The target was the bacterial cytochrome C biogenesis protein CcdA.

Target sequence: MPAHLVVLITAGSVEEGQRIAHSLVEERLAACANTVSPIESVYRWQGQVQHDQEVLLIVKTAASMLERLAARVKQLHSYEVPEIIALPIVAGADDYLQWIDEQTGPSPEAGVRIAVE

Starting nanobody, numbered sequentially along the chain: EVQLVESGGGLVQPGGSLRLSCAASGFSISFEFMGWFRQAPGQEREFVAAILVAVNVGDYSDSAEGRFTISRDNAKNTVYLQMNSLKPEDTGVYFCAREFYDFDNNERLVWGQGTQVTVSS

Predicted structure:
């Protein structure tokens, strides 16, 4: 089971992307959020192919934060169906992965999984 | 109302297979930790398997590793436990579980009512 995730989030503007990124980090739902702008998006919506310029957030967080992170993004996001997808971090620098744990969840407590042991 | 409903239990001979289902309602499983636990008569409830649904990654107890597979179908809001090579010691009530956090940031587990699995000749 992965301990750390990359979460990809697409936003409609730089302002929206920056607002989402700030809130996730401030509220300790993410350790870091990188903003990539602009991105070119091609997708089908309501039966038609759309072309838009958007913003991509690359978010690093602990796996235990994912449910709360996703719920918060849905509250903040202007889109009816926001792109929120998670990828497992299979390896990373140990100090960086530890830093993710330190920056997420209640301080000093890390997040919790299903743990009836 | 948040509910988990297990199904698919039954009587099976040693070496047989069963697929358990856990249908969730009142919430989406997409970003959840979901799990399966079991309880034999006179025993404590024990961990069997868990899945981080968003990335489709499962974790297993030692007794389940290699024989059981946890999976999900997001469209049906359902988690599955495929149980192969069943043994008499797998007999018990199987519970689905969901992890969530309340307003006070305390971890909570929500349980289904369970489905009986009996492995005997």
């Amino acid at each position: 089971m992965p301990a750390h995730l990359v979460v990809l989030i697409t936003a409609g503007s730089v302002e929206e992307g920056q607002r989402i990124a700030h809130s996730l980090v401030e509220e300790r739902l993410a350790a870091c959020a990188n903003t990539v702008s602009p991105i070119e998006s091609v997708y089908r919506w309501q039966g038609q192919v759309q072309h838009d310029q958007e913003v991509l957030l690359i978010v690093k967080t602990a796996a235990s934060m994912l449910e709360r992170l996703a719920a918060r993004v849905k509250q903040l996001h202007s889109y009816e169906v926001p792109e929120i997808i998670a990828l497992p971090i299979v390896a990373g620098a140990d100090d960086y992965l530890q830093w993710i744990d330190e920056q997420t969840g209640p301080s000093p407590e890390a997040g919790v999984r299903i743990a009836v042991e | 109302e948040v509910q988990l409903v297990e199904s698919g239990g039954g009587l099976v001979q040693p070496g047989g297979s069963l697929r358990l289902s856990c249908a969730a309602s009142g919430f989406s499983i997409s970003f959840e930790f979901m799990g399966w636990f079991r309880q034999a008569p006179g025993q404590e409830r024990e961990f069997v398997a868990a899945i981080l649904v968003a990335v489709n990654v499962g974790d297993y107890s030692d007794s389940a590793e290699g024989r059981f597979t946890i999976s999900r179908d997001n469209a049906k809001n359902t988690v599955y436990l495929q149980m192969n090579s069943l043994k008499p010691e797998d007999t018990g009530v199987y519970f689905c579980a969901r992890e969530f956090y309340d307003f006070d940031n305390n971890e909570r587990l929500v349980w289904g009512q369970g489905t009986q699995v009996t492995v005997s000749s």

All structures and binding outcomes described here were predicted by computation, not measured.

## Phe103Asp

Against the starting design, Phe103Asp won on predicted binding and became the running best. Neither side chain at this CDR3 position kept a steady contact with the target, but the nanobody shifted its pose and its Asn105 came to rest against target Pro106. The gain may have come from that repositioning.

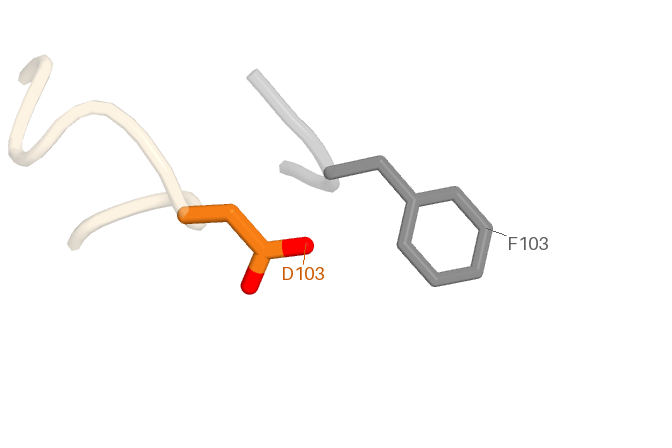
Phe103Asp, with the old binder laid onto the new pose, the old side chain gray and the new one orange; target residues, blue in close-ups, are too distant to appear. Each close-up shows one of several predicted models, with close polar atoms joined by dashes; some don't hold up in repeat predictions, and the text doesn't count them.

## Phe33Pro

The Phe33Pro variant was dropped, with far worse predicted binding. Binder Phe33, in CDR1, had packed against target Met1 and Ala63; with proline, the nanobody could not be placed reliably. Proline removes the aromatic ring and constrains the backbone, and either change could have been responsible.

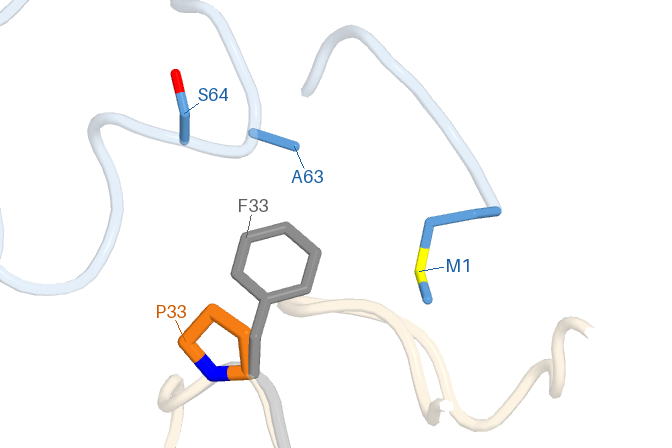
Phe33Pro, laid onto the earlier design's pose, with target Met1, Ala63 and Ser64.

## Glu99Ile and Leu109Tyr

With Glu99Ile and Leu109Tyr together, modelled binding was far stronger than that of the running best, and both swaps were carried forward. Neither CDR3 position touched the target steadily before or after, and binder Tyr101 lost its packing against target Arg68. The contacts did not explain the gain, and neither swap was tested alone.

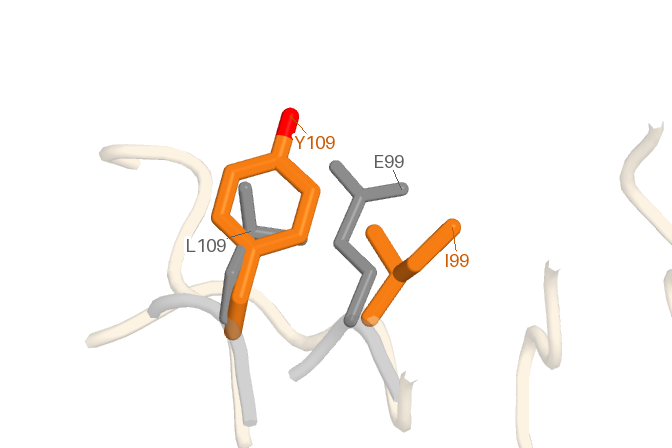
Glu99Ile and Leu109Tyr, with no target residue near enough to draw.

## Glu32Ala

Against the running best, Glu32Ala won on predicted binding and was kept. Binder Glu32, in CDR1, had pressed against target Glu67, bringing negative charges together. The small, neutral alanine only grazed Glu67, so relief of repulsion was the likely benefit.

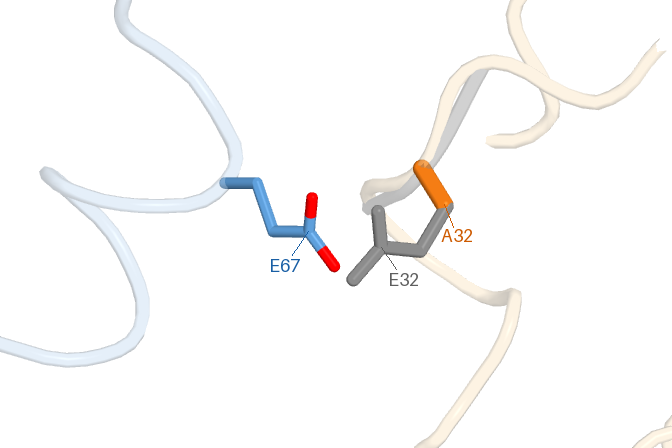
Glu32Ala beside target Glu67.

## Leu52Phe

The Leu52Phe variant was set aside, as it was predicted to bind worse. In CDR2, leucine had rested on target Leu5, while phenylalanine also reached Met1, Pro2, Ala63 and Leu66. Binder Val57 gained target Met1 and binder Asn105 gained target Met65, but binder Val55 lost target Leu87. The larger ring may have disturbed the loop's fit against the target strand, despite its wider reach.

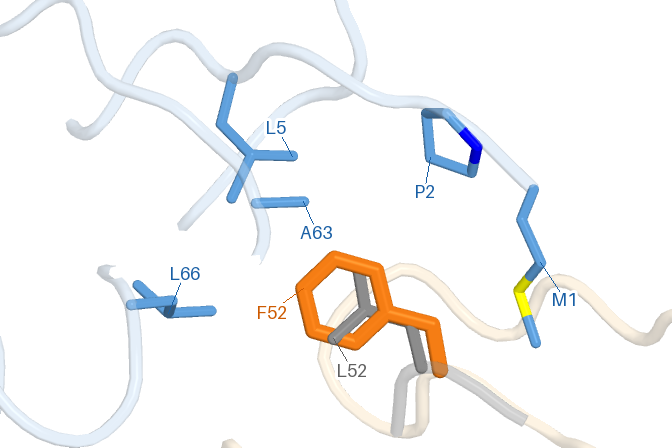
Leu52Phe among target Met1, Pro2, Leu5, Ala63 and Leu66.

## Asp104Ala

For Asp104Ala, computed binding was on par with the running best, which stayed unchanged. Both side chains at this CDR3 position only brushed target Pro106, and binder Val57 picked up a contact with target Met1. The acidic group appeared to contribute little here.

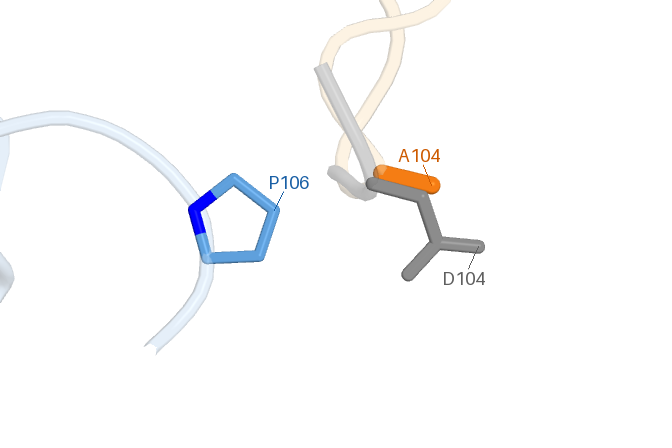
Asp104Ala near target Pro106.

## Ile51Tyr and Asp59Phe

Against the running best, the CDR2 pair Ile51Tyr and Asp59Phe lost heavily on predicted binding. Position 51 gave up its faint contact with target Met1, and Phe59 only skimmed that methionine, where Asp59 had packed against it. Binder Phe33 also lost target Ala63, and binder Val55 lost target Pro2. The added bulk may have unsettled the fit around the target's N-terminus, though neither swap could be blamed individually.

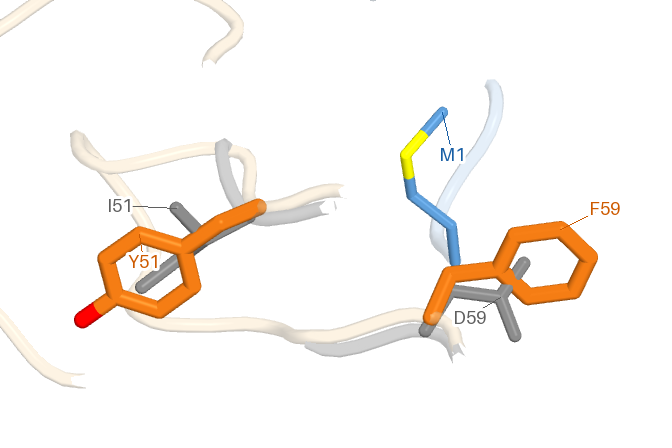
Ile51Tyr and Asp59Phe with target Met1.

## Phe31Ile and Phe33Met

The variant carrying Phe31Ile and Phe33Met in CDR1 was dropped, with far worse modelled binding. Phe31 had lain against target Leu66, Ala70 and Ile84, whereas isoleucine met Leu66 and Glu67. At position 33, methionine kept target Met1 but lost Ala63. Binder Leu52 gained target Met1, and binder Val55 lost target Pro2. The rings probably covered this nonpolar surface better, but the pairing hid each swap's share of the loss.

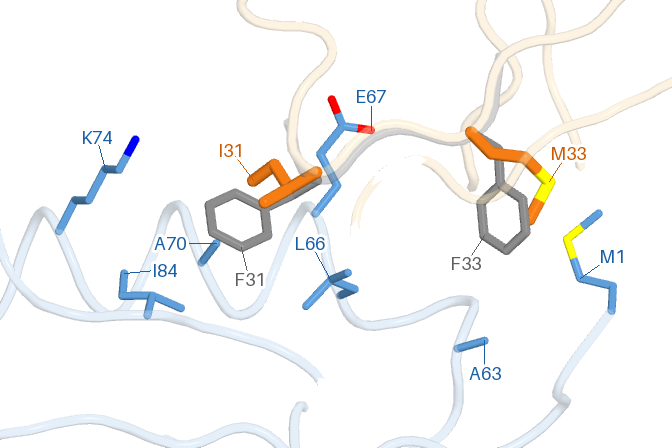
Phe31Ile and Phe33Met with target Met1, Ala63, Leu66, Glu67, Ala70, Lys74 and Ile84.

## Phe33Arg

With Phe33Arg, predicted binding was weaker than that of the running best. Arginine hardly reached target Met1 and no longer packed against Ala63. Binder Leu52 gained target Met1, but binder Val55 lost target Pro2, and binder Tyr101 lost its backbone hydrogen bond to target Arg68. Taken with the proline and methionine variants, this suggested that the site favored a flat, nonpolar ring.

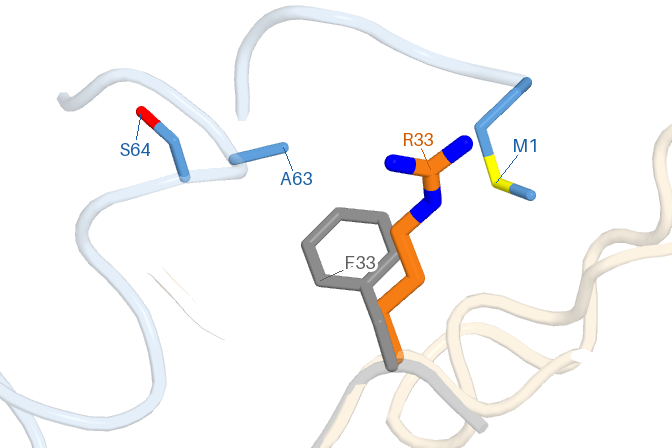
Phe33Arg with target Met1, Ala63 and Ser64.

## Phe31Val

Against the running best, Phe31Val lost on computed binding. Valine kept target Leu66 and Ala70 and added Glu67, all on the helix, but did not reach Ile84 on the strand. Isoleucine had also missed Ile84, suggesting that the shorter, branched side chains could not span the patch as phenylalanine did.

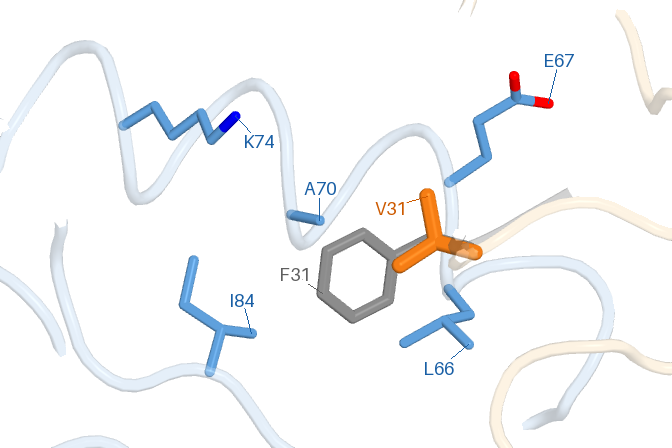
Phe31Val with target Leu66, Glu67, Ala70, Lys74 and Ile84.

## Arg98Lys

The Arg98Lys variant brought no clear gain or loss in predicted binding, so arginine stayed. Either residue at this CDR3 position formed a salt bridge with target Glu67. The shared positive charge probably made them interchangeable.

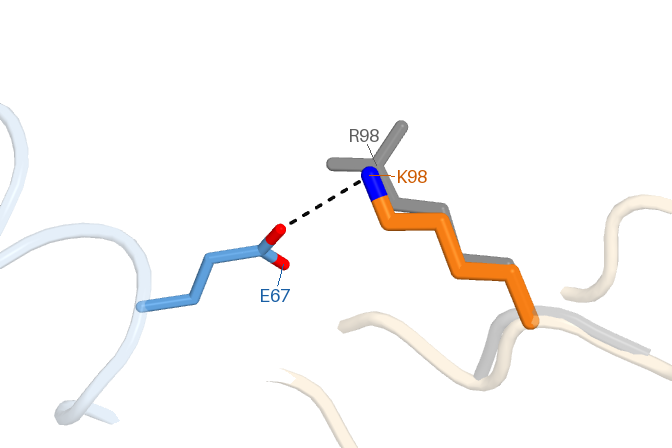
Arg98Lys beside target Glu67.

## Tyr101Pro

For Tyr101Pro, modelled binding was weaker than that of the running best. In CDR3, proline retained tyrosine's packing against target Ser64 but lost the backbone hydrogen bond to target Arg68, and binder Asn105 lost its bond to that arginine too. New contacts from binder Phe31 to target Glu67 and binder Val57 to target Met1 did not compensate. Proline's rigid ring may have distorted the loop around Arg68.

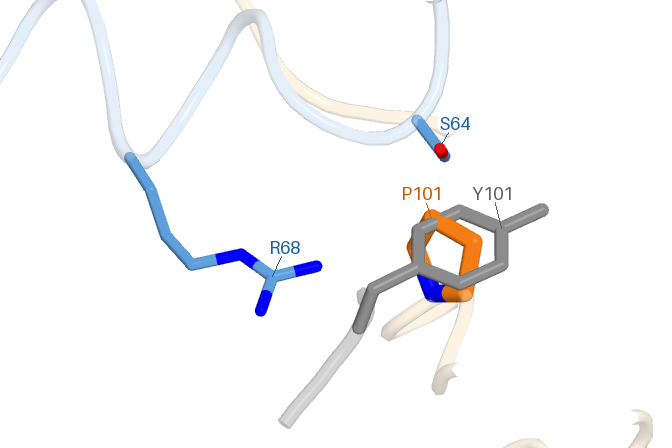
Tyr101Pro with target Ser64 and Arg68.

## Tyr101Thr

Against the running best, Tyr101Thr lost by a wide margin on predicted binding. Threonine still made a hydrogen bond to target Arg68 but gave up the packing against Ser64. Proline had kept that packing and suffered less, so covering Ser64 may have mattered more than the hydrogen bond.

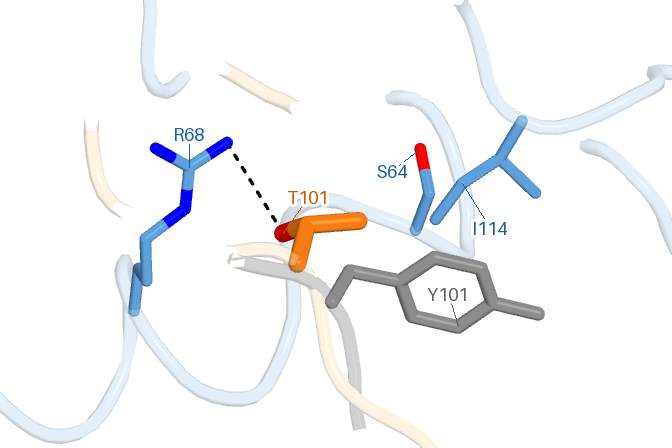
Tyr101Thr with target Ser64, Arg68 and Ile114.

## Asn106Asp

The Asn106Asp variant left computed binding about where it was and was not adopted. This binder CDR3 position had no lasting target contact in either form, so the new charge apparently had nothing to engage.

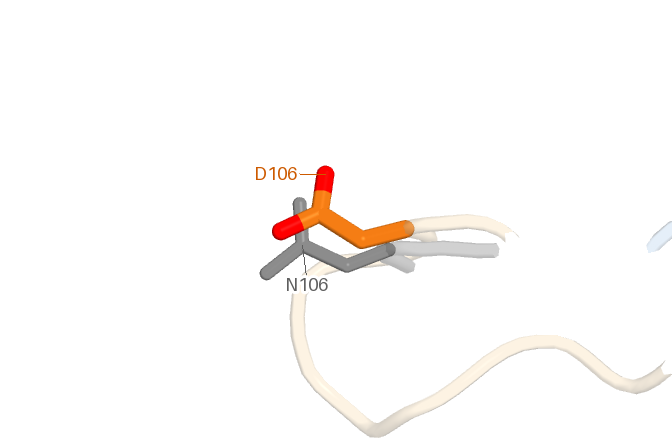
Asn106Asp, with no target residue near enough to draw.

## Asn105Asp

With Asn105Asp, predicted binding was on par with the running best, and asparagine stayed. In CDR3, aspartate turned the hydrogen bond with target Arg68 into a salt bridge and still lay against target Pro106. Binder Tyr101 lost its backbone bond to Arg68, which may have offset any benefit from pairing the charges.

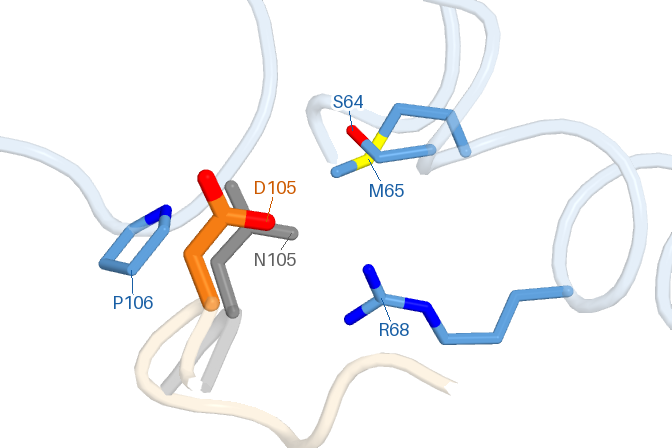
Asn105Asp with target Ser64, Met65, Arg68 and Pro106.

## Asp103Trp

Against the running best, Asp103Trp roughly tied on modelled binding and was not kept. Aspartate by now grazed target Arg68 and Pro106, while tryptophan packed against these and against Arg28, Leu29 and Gly105. However, binder Asp102 lost its backbone hydrogen bond to target Arg68, and binder Asn105 lost its hold on Arg68 and Pro106. The large ring seemed to trade existing interactions for new ones.

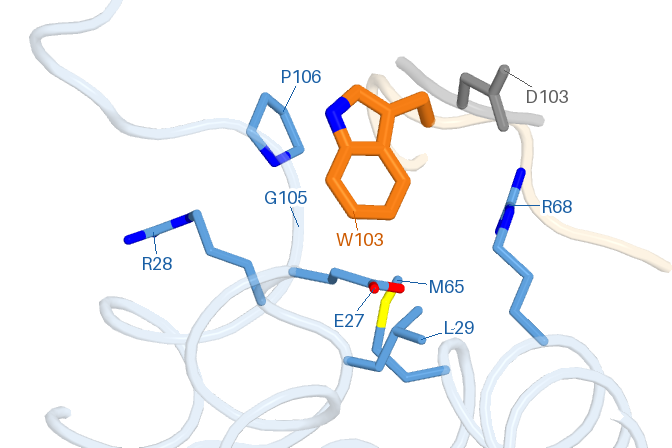
Asp103Trp with target Arg28, Leu29, Arg68, Gly105, Pro106 and their neighbors.

## Asp103Gln

The Asp103Gln variant showed no clear gain or loss in predicted binding, so aspartate stayed. Glutamine likewise only brushed target Arg68 and Pro106, although binder Asn105 lost its hydrogen bond to Arg68. The ties with glutamine and tryptophan suggested that position 103 did not require a negative charge in this background.

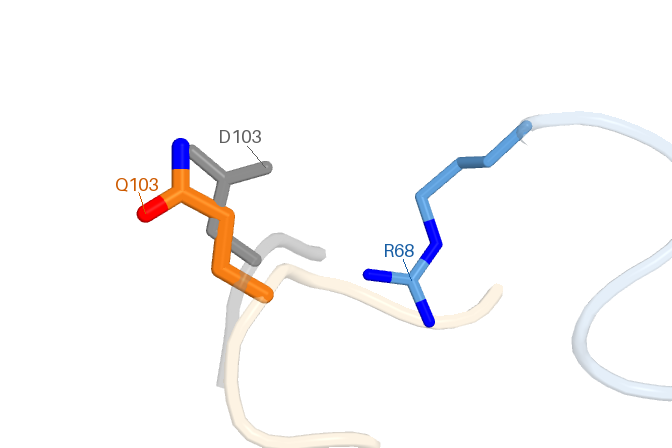
Asp103Gln near target Arg68.

## Asn105Val

For Asn105Val, computed binding was level with the running best, which was retained. Valine could not keep asparagine's hydrogen bond to target Arg68, but it held Pro106 and added Met65 and Gly105. Binder Asp103 meanwhile formed a salt bridge with target Arg68. These new interactions plausibly made up for the lost bond.

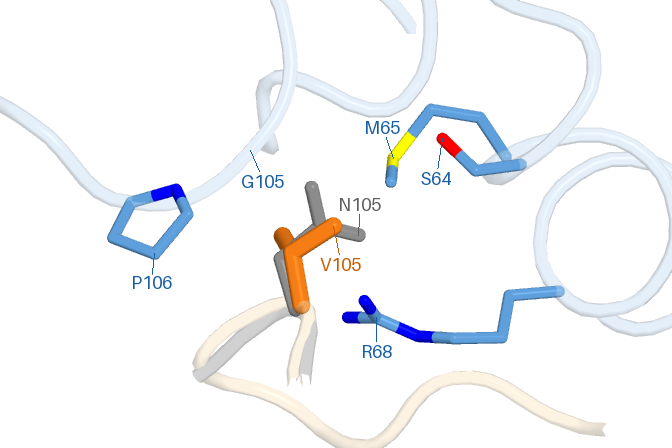
Asn105Val with target Ser64, Met65, Arg68, Gly105 and Pro106.

## The resulting design and what the predictions favored

The best design overall carried Glu32Ala, Glu99Ile, Phe103Asp and Leu109Tyr. It was predicted to bind far better than the start, and its interface was modelled with confidence.

Final sequence: EVQLVESGGGLVQPGGSLRLSCAASGFSISFAFMGWFRQAPGQEREFVAAILVAVNVGDYSDSAEGRFTISRDNAKNTVYLQMNSLKPEDTGVYFCARIFYDDDNNERYVWGQGTQVTVSS

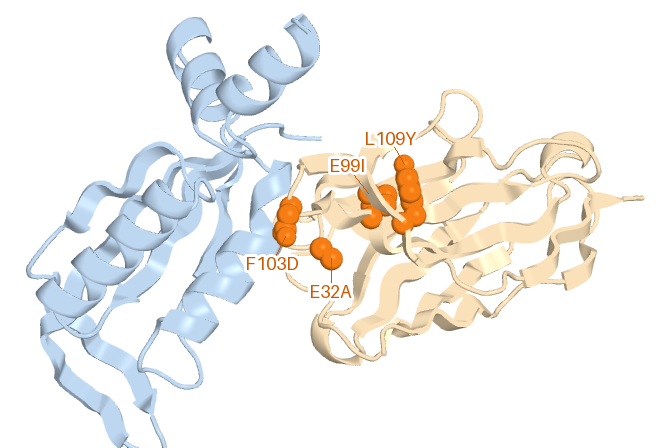
The whole final complex, with the target pale blue, the binder pale orange and the side chains that differ from the start as orange spheres.

The predictions favored aromatic rings in CDR1: Phe31 across target Leu66, Ala70 and Ile84, and Phe33 against target Met1 and Ala63. Between them, a small neutral residue at position 32 suited target Glu67 better than an acid. In CDR2, leucine at 52 was preferred to phenylalanine against target Leu5. Binder Val55 covered target Pro2 and Ala86 to Pro88, binder Val57 met target Pro2, and binder Asp59 met target Met1; the valines were never varied.

In CDR3, the favored design had a positive residue at 98 opposite target Glu67, and tyrosine at 101 against target Ser64. Target Arg68 was held by binder Asn105 and by backbone hydrogen bonds from binder Tyr101 and Asp102. Binder positions 103 to 106 tolerated the later swaps, while Ile99 and Tyr109 were favored as a pair for reasons the contacts did not reveal.

The predictions argued against replacing the binder's rings at 31, 33 or 101, placing an acid beside target Glu67, or adding aromatic bulk at binder position 52 or at 51 and 59 together. Touching more of the target did not by itself improve predicted binding.